The starting design is a 119-residue nanobody against the Arabidopsis thaliana F-box protein SKIP19. It rests its CDR1 and CDR3 loops on a mostly helical, positively charged surface.

Target: MASSSSPPAAMEVGESTNWTELPPELTSAILHRLGAIEILENAQKVCRSWRRVCKDPSMWRKIDMHNLGDLDDMDYNLEIMCRHAVDRSQGGLVDIGIWYFGTVDLLNYIAHRSSNLRSLRLIRCSQITDDGFVEAVVKLPLEELELSYCSFSVESLRVVGQCCLNMKTLKLNKHPQKENDDDALAIAETMPKLRHLQLCGNGLSDTGLNAILDNCSNLEHLDLRRCFNVNLVGDLQKRCFESVKVVRHPNDSIHDIDIGSSEDEDPYDFSDIDLMSGDDDFEGYYDFSGASDFSDYDQFDF

Starting binder: QVQLQESGGGLVQAGGSLRLSCAASGYDFDYYAMGWYRQAPGKEREFVATISSGGSTYYADSVKGRFTISRDNAKNTVYLQMNSLKPEDTAVYYCAADWGSEYEDYDYWGQGTQVTVSS

In silico complex, binder last:
């Protein structure tokens, strides 16, 4: 470390402010709330004390690469920035989220350097092939996987379920789909340990839902928002509420689903369905604390 | 993996010149600040020069006017032109790189190249 030979006046400025006087633990608590882009572009440049905290590998156990998706307008390359963030973790990365810019090469970089990765979230990453995804992921000890608005095949999902034996959380979010049970059947077949399942916009039918309930006996949270081919009535409704602690219904608000930094939902899917409610769906009432907010459907307990 | 490889060191007489090169591999270093540091025997490593990603340069007082840092982003290479060398410039010279920062604790370091200036 070249502390005494540093370029000069910036070091002294940092020592003359409240920032240099904060205990490292308090600085760390403040900075843990920031995403990787904010840390690398801004926070690490504030003063020497903040830079020291930002370089600590413990700050990089979780990497959040959330961004607005306007990649052509940025002054920096997010893929290179992400690789730098992974380097700072020094192999300790356990959770990473990537919006838009993910590639097979980046995923392989992460997988080779992060043998303890438990949570992978890919949102709107359209450049990753099925083969590239599977190759990178099947050797990781994943317990949580999010694939939101990505175009992976059911065969890829099946292989991941067969290889990642401790999968506890799956978020597989899509724009509302035509009836198709393939994802549900793959999940039921390969992921019996699931506790949390989010299938926003999935094409599953009552048949697929029954398969999930048959095989995922540990399921605690089930999110069926925008699953418009499921009809939660009669025996199926009773089965769901008896088996699963928290159930989100096909017509429940989706305002809490992260769709990227632009705040743009797919307009045709979101507009078509929520036009009657207007702004209420965006203002949301609860986010996923869950509990009694299925009360919208209490009257179905007849 | 990121690697920095220095070259161009050697023995030179006082008043002479040397040009050091540092080739970066692994990533495009267009977005990185690059710098040179040196360490004489028995002394702490000290700052020599830095060049920002945008090309702004910064020098230690002891080398200002004699040394020039430059970069060639197409070759992922940073250079240190050292003129009017003095015996006091004798040291191992290290190349360093970091994301957008001129602070002294760079993330990536080279192995170093020896410069010896004889009187």
């Amino acid at each position: 470390m070249a502390s005494s030979s540093s370029p000069p006046a910036a070091m002294e400025v940092g020592e003359s402010t409240n920032w240099t006087e904060l205990p490292p633990e308090l600085t760390s608590a403040i900075l843990h709330r920031l995403g990787a882009i904010e840390i690398l572009e801004n926070a690490q440049k504030v003063c020497r004390s903040w830079r020291r905290v930002c370089k600590d590998p413990s700050m990089w156990r979780k990497i959040d690469m959330h961004n607005l998706g306007d990649l052509d307008d940025m002054d920096y390359n997010l893929e290179i920035m992400c690789r730098h963030a992974v380097d700072r973790s020094q192999g300790g990365l356990v959770d990473i989220g990537i919006w838009y810019f993910g590639t097979v090469d980046l995923l392989n970089y992460i997988a080779h350097r992060s043998s303890n990765l438990r949570s992978l979230r890919l949102i709107r990453c359209s450049q990753i092939t099925d083969d590239g995804f599977v190759e990178a992921v099947v050797k990781l000890p994943l317990e949580e996987l999010e694939l939101s608005y990505c175009s992976f095949s059911v065969e890829s999902l099946r292989v991941v379920g067969q290889c990642c034996l401790n999968m506890k959380t799956l978020k597989l979010n899509k724009h509302p789909q035509k009836e198709n049970d393939d994802d549900a059947l793959a999940i039921a077949e390969t992921m019996p340990k699931l506790r949390h399942l989010q299938l926003c916009g999935n094409g599953l039918s009552d048949t697929g839902l029954n398969a999930i309930l048959d095989n995922c006996s540990n399921l605690e949270h089930l999110d069926l928002r925008r699953c418009f081919n499921v009809n939660l009535v009669g025996d199926l409704q009773k089965r769901c509420f008896e088996s699963v602690k928290v159930v989100r219904h096909p017509n429940d608000s989706i305002h809490d689903i992260d769709i990227g930094s632009s705040e743009d939902e797919d307009p045709y899917d979101f507009s078509d369905i929520d036009l009657m409610s207007g702004d209420d769906d965006f203002e949301g009432y609860y986010d996923f604390s869950g509990a009694s907010d299925f009360s919208d459907y209490d009257q179905f307990d007849f | 993996q990121v690697q920095l490889q220095e070259s161009g060191g050697g023995l030179v007489q006082a008043g002479g010149s040397l040009r050091l090169s540092c080739a970066a591999s692994g990533y495009d270093f267009d977005y990185y600040a690059m710098g040179w540091y040196r360490q004489a025997p028995g002394k702490e490593r000290e700052f020599v020069a830095t060049i920002s990603s945008g090309g702004s340069t910064y020098y230690a007082d002891s080398v200002k006017g004699r040394f020039t840092i430059s970069r060639d982003n197409a070759k992922n290479t940073v250079y240190l032109q050292m003129n009017s060398l003095k015996p006091e410039d004798t040291a191992v010279y290290y190349c360093a790189a970091d994301w957008g920062s001129e602070y002294e604790d760079y993330d990536y370091w080279g192995q170093g190249t020896q410069v010896t200036v004889s009187s």

Numbering is sequential along each chain, not by an antibody scheme. Binder Trp99 lies against target Leu40, Ile80, Met81 and His84, while binder Asp98, Asp105 and Asp107 pair with the target's cluster of Arg51, Lys55 and Arg88. All structures here are computed, and the binding outcomes are predictions drawn from them, not measurements.

D98L+Y103A+E104N replaces an aspartate paired with target Arg51 and Arg88, a tyrosine against target Lys45 and Arg51, and a glutamate paired with target Arg48. The predicted outcome is a loss, so the starting design stays. No reliable pose emerges, possibly because several salt bridges vanish together.

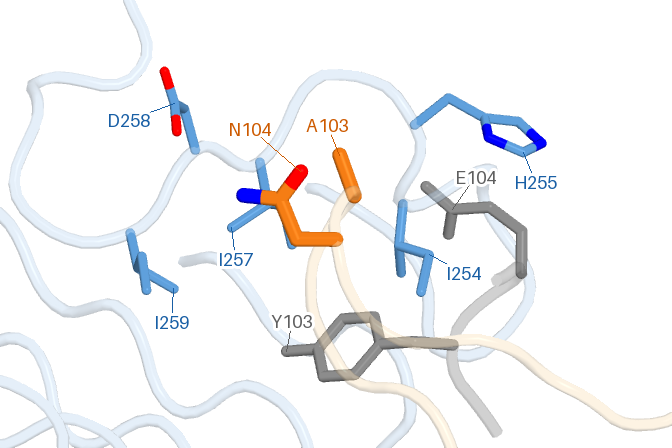
Y103A+E104N, with old side chains gray, new ones orange, and target residues including Ile254 and Asp258 blue. Here and below, any dashes link polar atoms that lie close in one sampled model; a bond that most other predictions lack is treated as absent in the text.

Y27R+G100D+E102S changes a tyrosine resting on target Arg83, a glycine grazing target Lys45, and a glutamate with no steady partner. This mutant behaves as a greatly improved binder in the model and is carried forward. Binder Arg27 pairs with target Asp87 and hydrogen-bonds to target Tyr109, while binder Asp100 pairs with target Arg51. Either charge match could drive the gain.

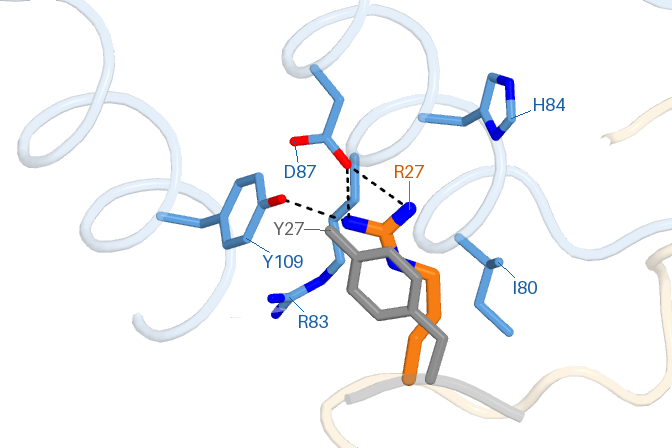
Y27R beside target Ile80, Arg83, Asp87 and Tyr109.

D28E+S101T alters an aspartate against target Ile80 and a serine that now lacks a partner. The mutant should bind more avidly than the best design so far, and replaces it. Binder Glu28 only brushes target Ile80, but binder Thr101 settles against target Arg51, so its added methyl group may help.

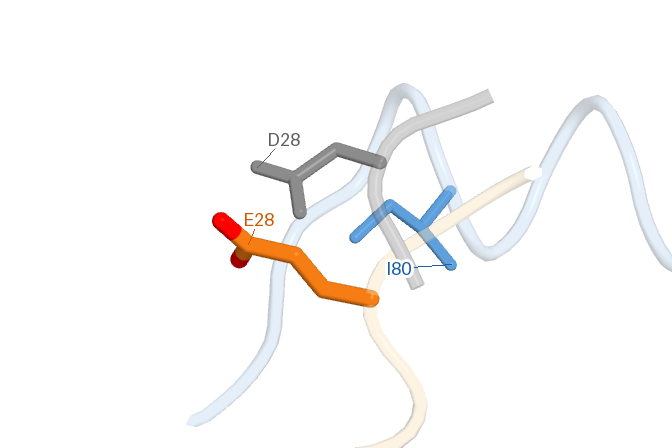
D28E beside target Ile80.

Y58N+T101S changes a tyrosine without target contacts and that same threonine on target Arg51. With these swaps, the binder is expected to bind less strongly, and neither is kept. Neither new residue holds a contact, making the lost threonine packing a plausible cause.

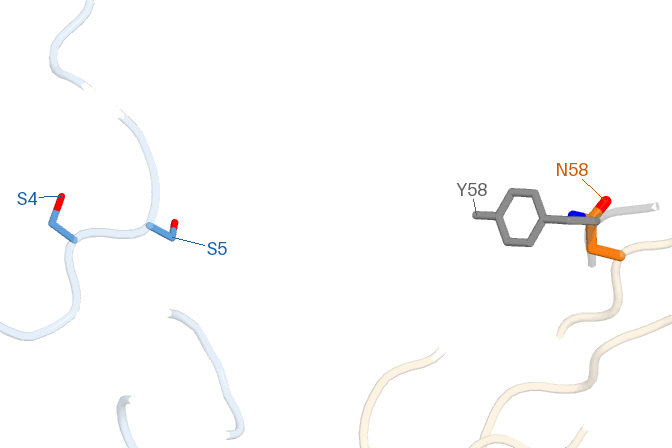
Y58N with target Ser4 and Ser5.

R27Y+Y58N+Y106F replaces the arginine touching target Arg83, Asp87 and Tyr109, the unengaged tyrosine, and another tyrosine grazing target Arg51 and Lys55. Per the model, this probably impairs recognition severely, and it is dropped. Binder Tyr27 still lies against the helix but cannot form the salt bridge to target Asp87, the likeliest cost.

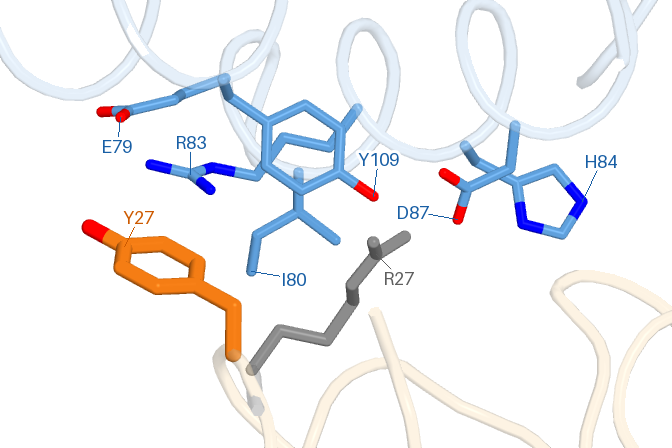
R27Y among target Glu79, Ile80, Arg83 and Asp87.

S53R+Y58N+T101L changes two unengaged CDR2 residues and the threonine on target Arg51. The computed outcome is a large loss, so nothing is kept. Binder Arg53 reaches target Glu41, but binder Leu101 finds no partner and binder Arg27 loses target Arg83, Asp87 and Tyr109. Leucine may fit poorly enough to disturb distant contacts.

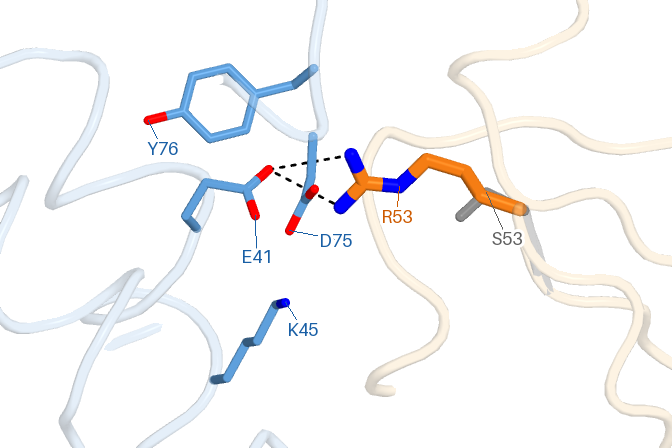
S53R near target Glu41 and Lys45.

G26E+S102P+Y106F alters two residues without steady contacts and the tyrosine grazing target Arg51 and Lys55. The mutant is modelled as an improved binder and becomes the best design so far. Binder Glu26 pairs with target Arg83 and touches target Tyr109, binder Pro102 rests on target Lys45, and binder Phe106 remains peripheral. The new charge pair, a stiffer CDR3, or both may be responsible.

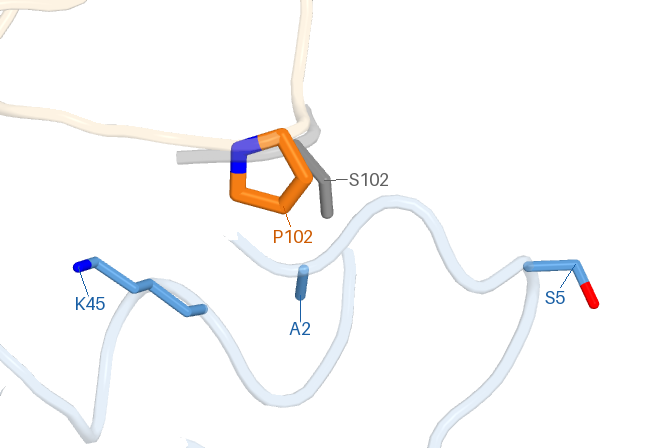
S102P with target Ala2, Ser5 and Lys45.

D98H+W99M+D107W replaces the tryptophan on the target's hydrophobic patch and two aspartates that between them hold target Arg51, Lys55, His84 and Arg88. This mutant is predicted to bind far less avidly and is discarded. It has no dependable pose, plausibly because aromatic packing and charge pairing go at once.

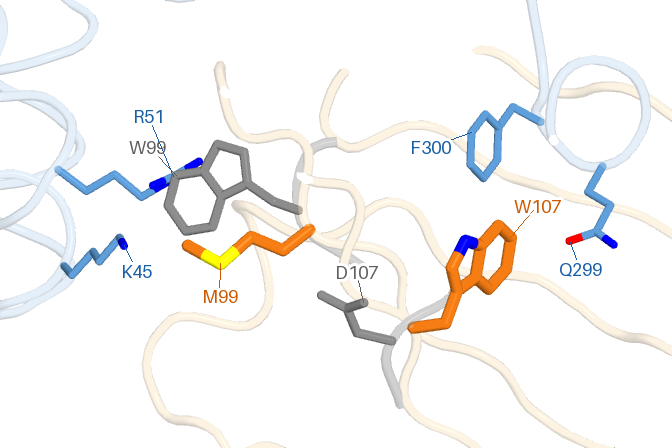
W99M+D107W with target Lys45, Arg51, Gln299 and Phe300.

S53R+Y58N+A97R changes three residues with no lasting target contact. So edited, the binder is expected to bind less strongly, and the swaps are dropped. Binder Arg53 pairs with target Glu41. Binder Arg97 takes target Asp87 from binder Arg27, which ends up near the like-charged target Arg83. Two arginines seem to be competing for one acid.

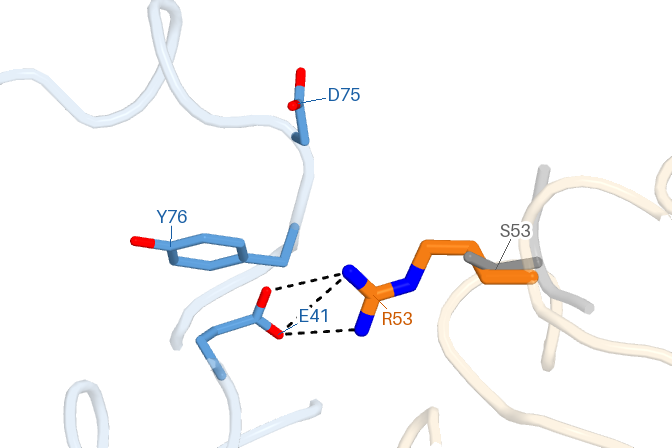
S53R with target Glu41, Asp75 and Tyr76.

R27N+Y31I+F106D replaces the arginine paired with target Asp87, a tyrosine covering target Asp75, Tyr76, Asn77 and Ile80, and a phenylalanine skimming target Arg51 and Lys55. The model suggests badly impaired recognition, and the mutant is set aside. Without a trustworthy pose, contacts cannot apportion the damage.

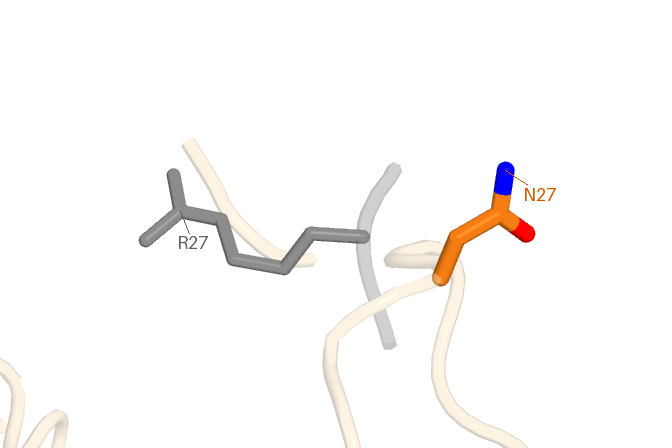
R27N, with no target residue close enough to draw.

S53R+Y58N+E104G changes the two unengaged CDR2 residues and the glutamate paired with target Arg48. The predicted outcome is a slight improvement, and all three swaps are carried forward. The pose shifts, and binder Asp100 gains a salt bridge to target Lys45. Binder Arg53 pairs with target Glu41 but also sits near that lysine. This repulsion and the lost glutamate bridge may limit the gain.

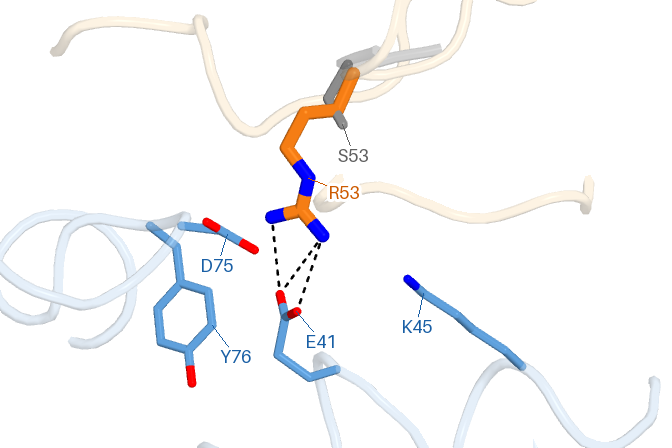
S53R beside target Glu41 and Lys45.

W99S+Y103S+G104E replaces the central tryptophan, a tyrosine spanning target Lys45, Cys47, Arg48 and Arg51, and the contact-free glycine. The mutant behaves as a severely compromised binder in the model and is not kept. In a shifted pose, the serines hydrogen-bond to target Gln44 and Arg48, and the glutamate pairs with target Arg48 and Arg52. These polar contacts apparently cannot replace two broad aromatic surfaces.

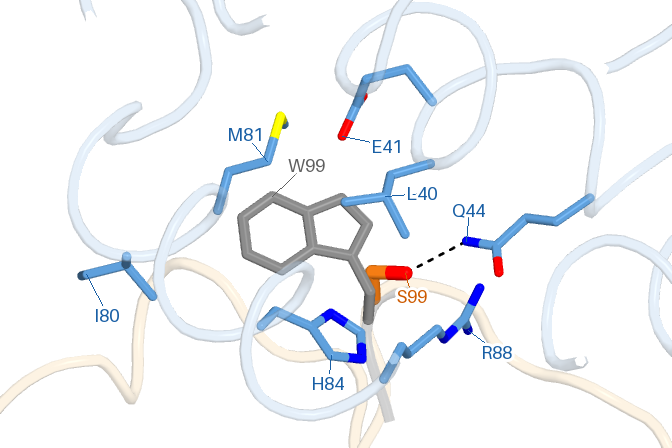
W99S among target Leu40, Gln44, Ile80, Met81 and His84.

D30K+G104E alters two residues without steady partners. The mutant should bind about as well as the best design so far, which stays. Binder Lys30 remains free, and binder Glu104 regains target Arg48. That bridge seems to add little, perhaps because water competes for both charges.

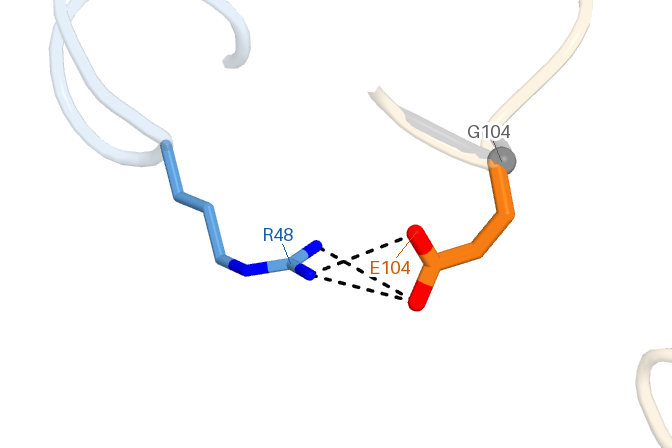
G104E beside target Arg48.

T101D changes only the threonine lying against target Arg51. With this swap, binding is predicted to be far weaker, so threonine stays. The aspartate does pair with that arginine, but the pose shifts, and binder Glu26 and Arg27 lose their bridges to target Arg83 and Asp87. A locally attractive pair appears to pull CDR1 out of register.

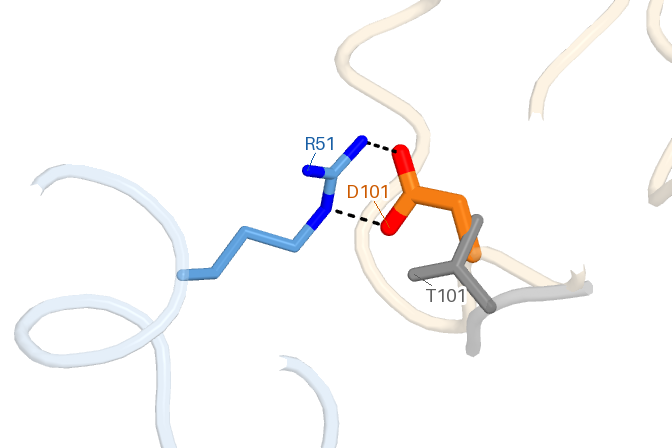
T101D beside target Arg51.

D30S+G104Y again changes two positions that make no lasting contact. Per the model, recognition probably remains about the same, and the swaps are not adopted. The pose shifts and binder Tyr104 meets target Phe294, while binder Glu26 loses target Arg83, so gains and losses may cancel.

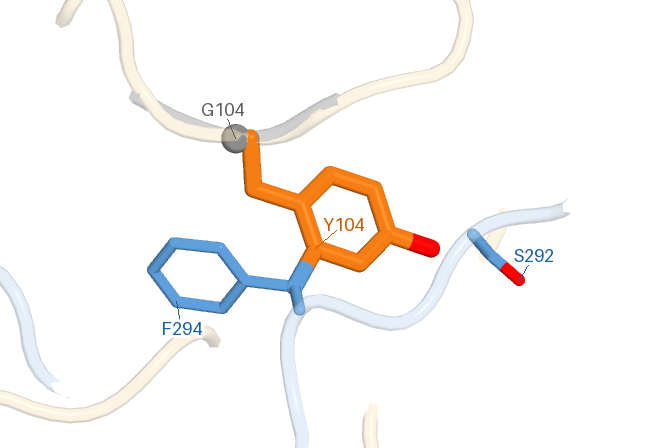
G104Y with target Ser292 and Phe294.

Y31H+W99E+D100W replaces the tyrosine on the target loop around Tyr76, the tryptophan on the hydrophobic patch, and the aspartate paired with target Lys45. The computed outcome is a large loss, and the mutant is rejected. No convincing pose forms, though a charge facing that greasy patch is one plausible cause.

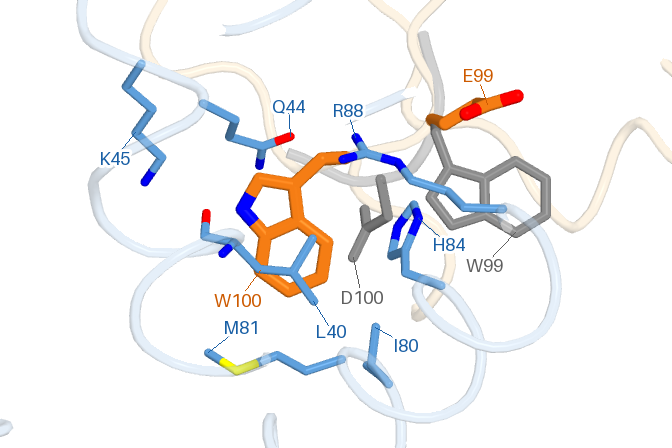
W99E+D100W with target Leu40, Lys45, Ile80 and His84.

The best design overall carries G26E+Y27R+D28E+S53R+Y58N+G100D+S101T+E102P+E104G+Y106F. Its interface is confidently modelled, and it is predicted to bind far better than the start.

Final binder: QVQLQESGGGLVQAGGSLRLSCAASEREFDYYAMGWYRQAPGKEREFVATISRGGSTNYADSVKGRFTISRDNAKNTVYLQMNSLKPEDTAVYYCAADWDTPYGDFDYWGQGTQVTVSS

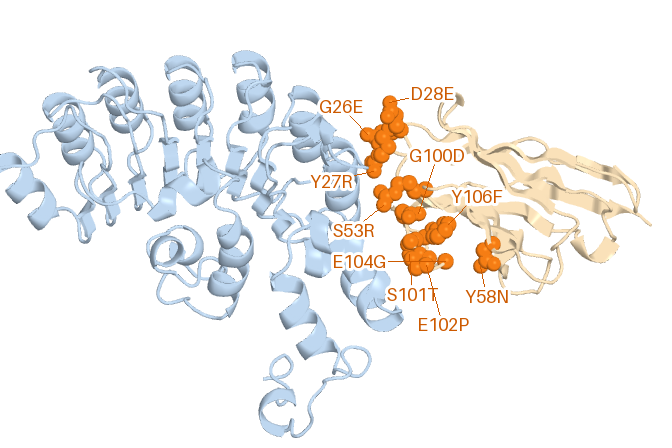
The final complex, with the target pale blue, the binder pale orange, and side chains that differ from the start as orange spheres.

The predictions favor an aromatic core flanked by matched charges. In the binder, that means Trp99 on the hydrophobic patch, Tyr31 by target Tyr76, Tyr32 and Tyr108 on target His84, and Tyr103 by target Lys45. Aspartates at binder positions 98, 100, 105 and 107 answer target Lys45, Arg51, Lys55 and Arg88, while binder Glu26 and Arg27 complement target Arg83 and Asp87. Threonine fares best of the residues tried at binder position 101, whereas positions 30 and 104 tolerate variety.

Most swaps come in groups, so individual credit is tentative. Still, the predictions argue against shrinking the core aromatics, removing the central aspartates, or adding a salt bridge that displaces those already holding CDR1.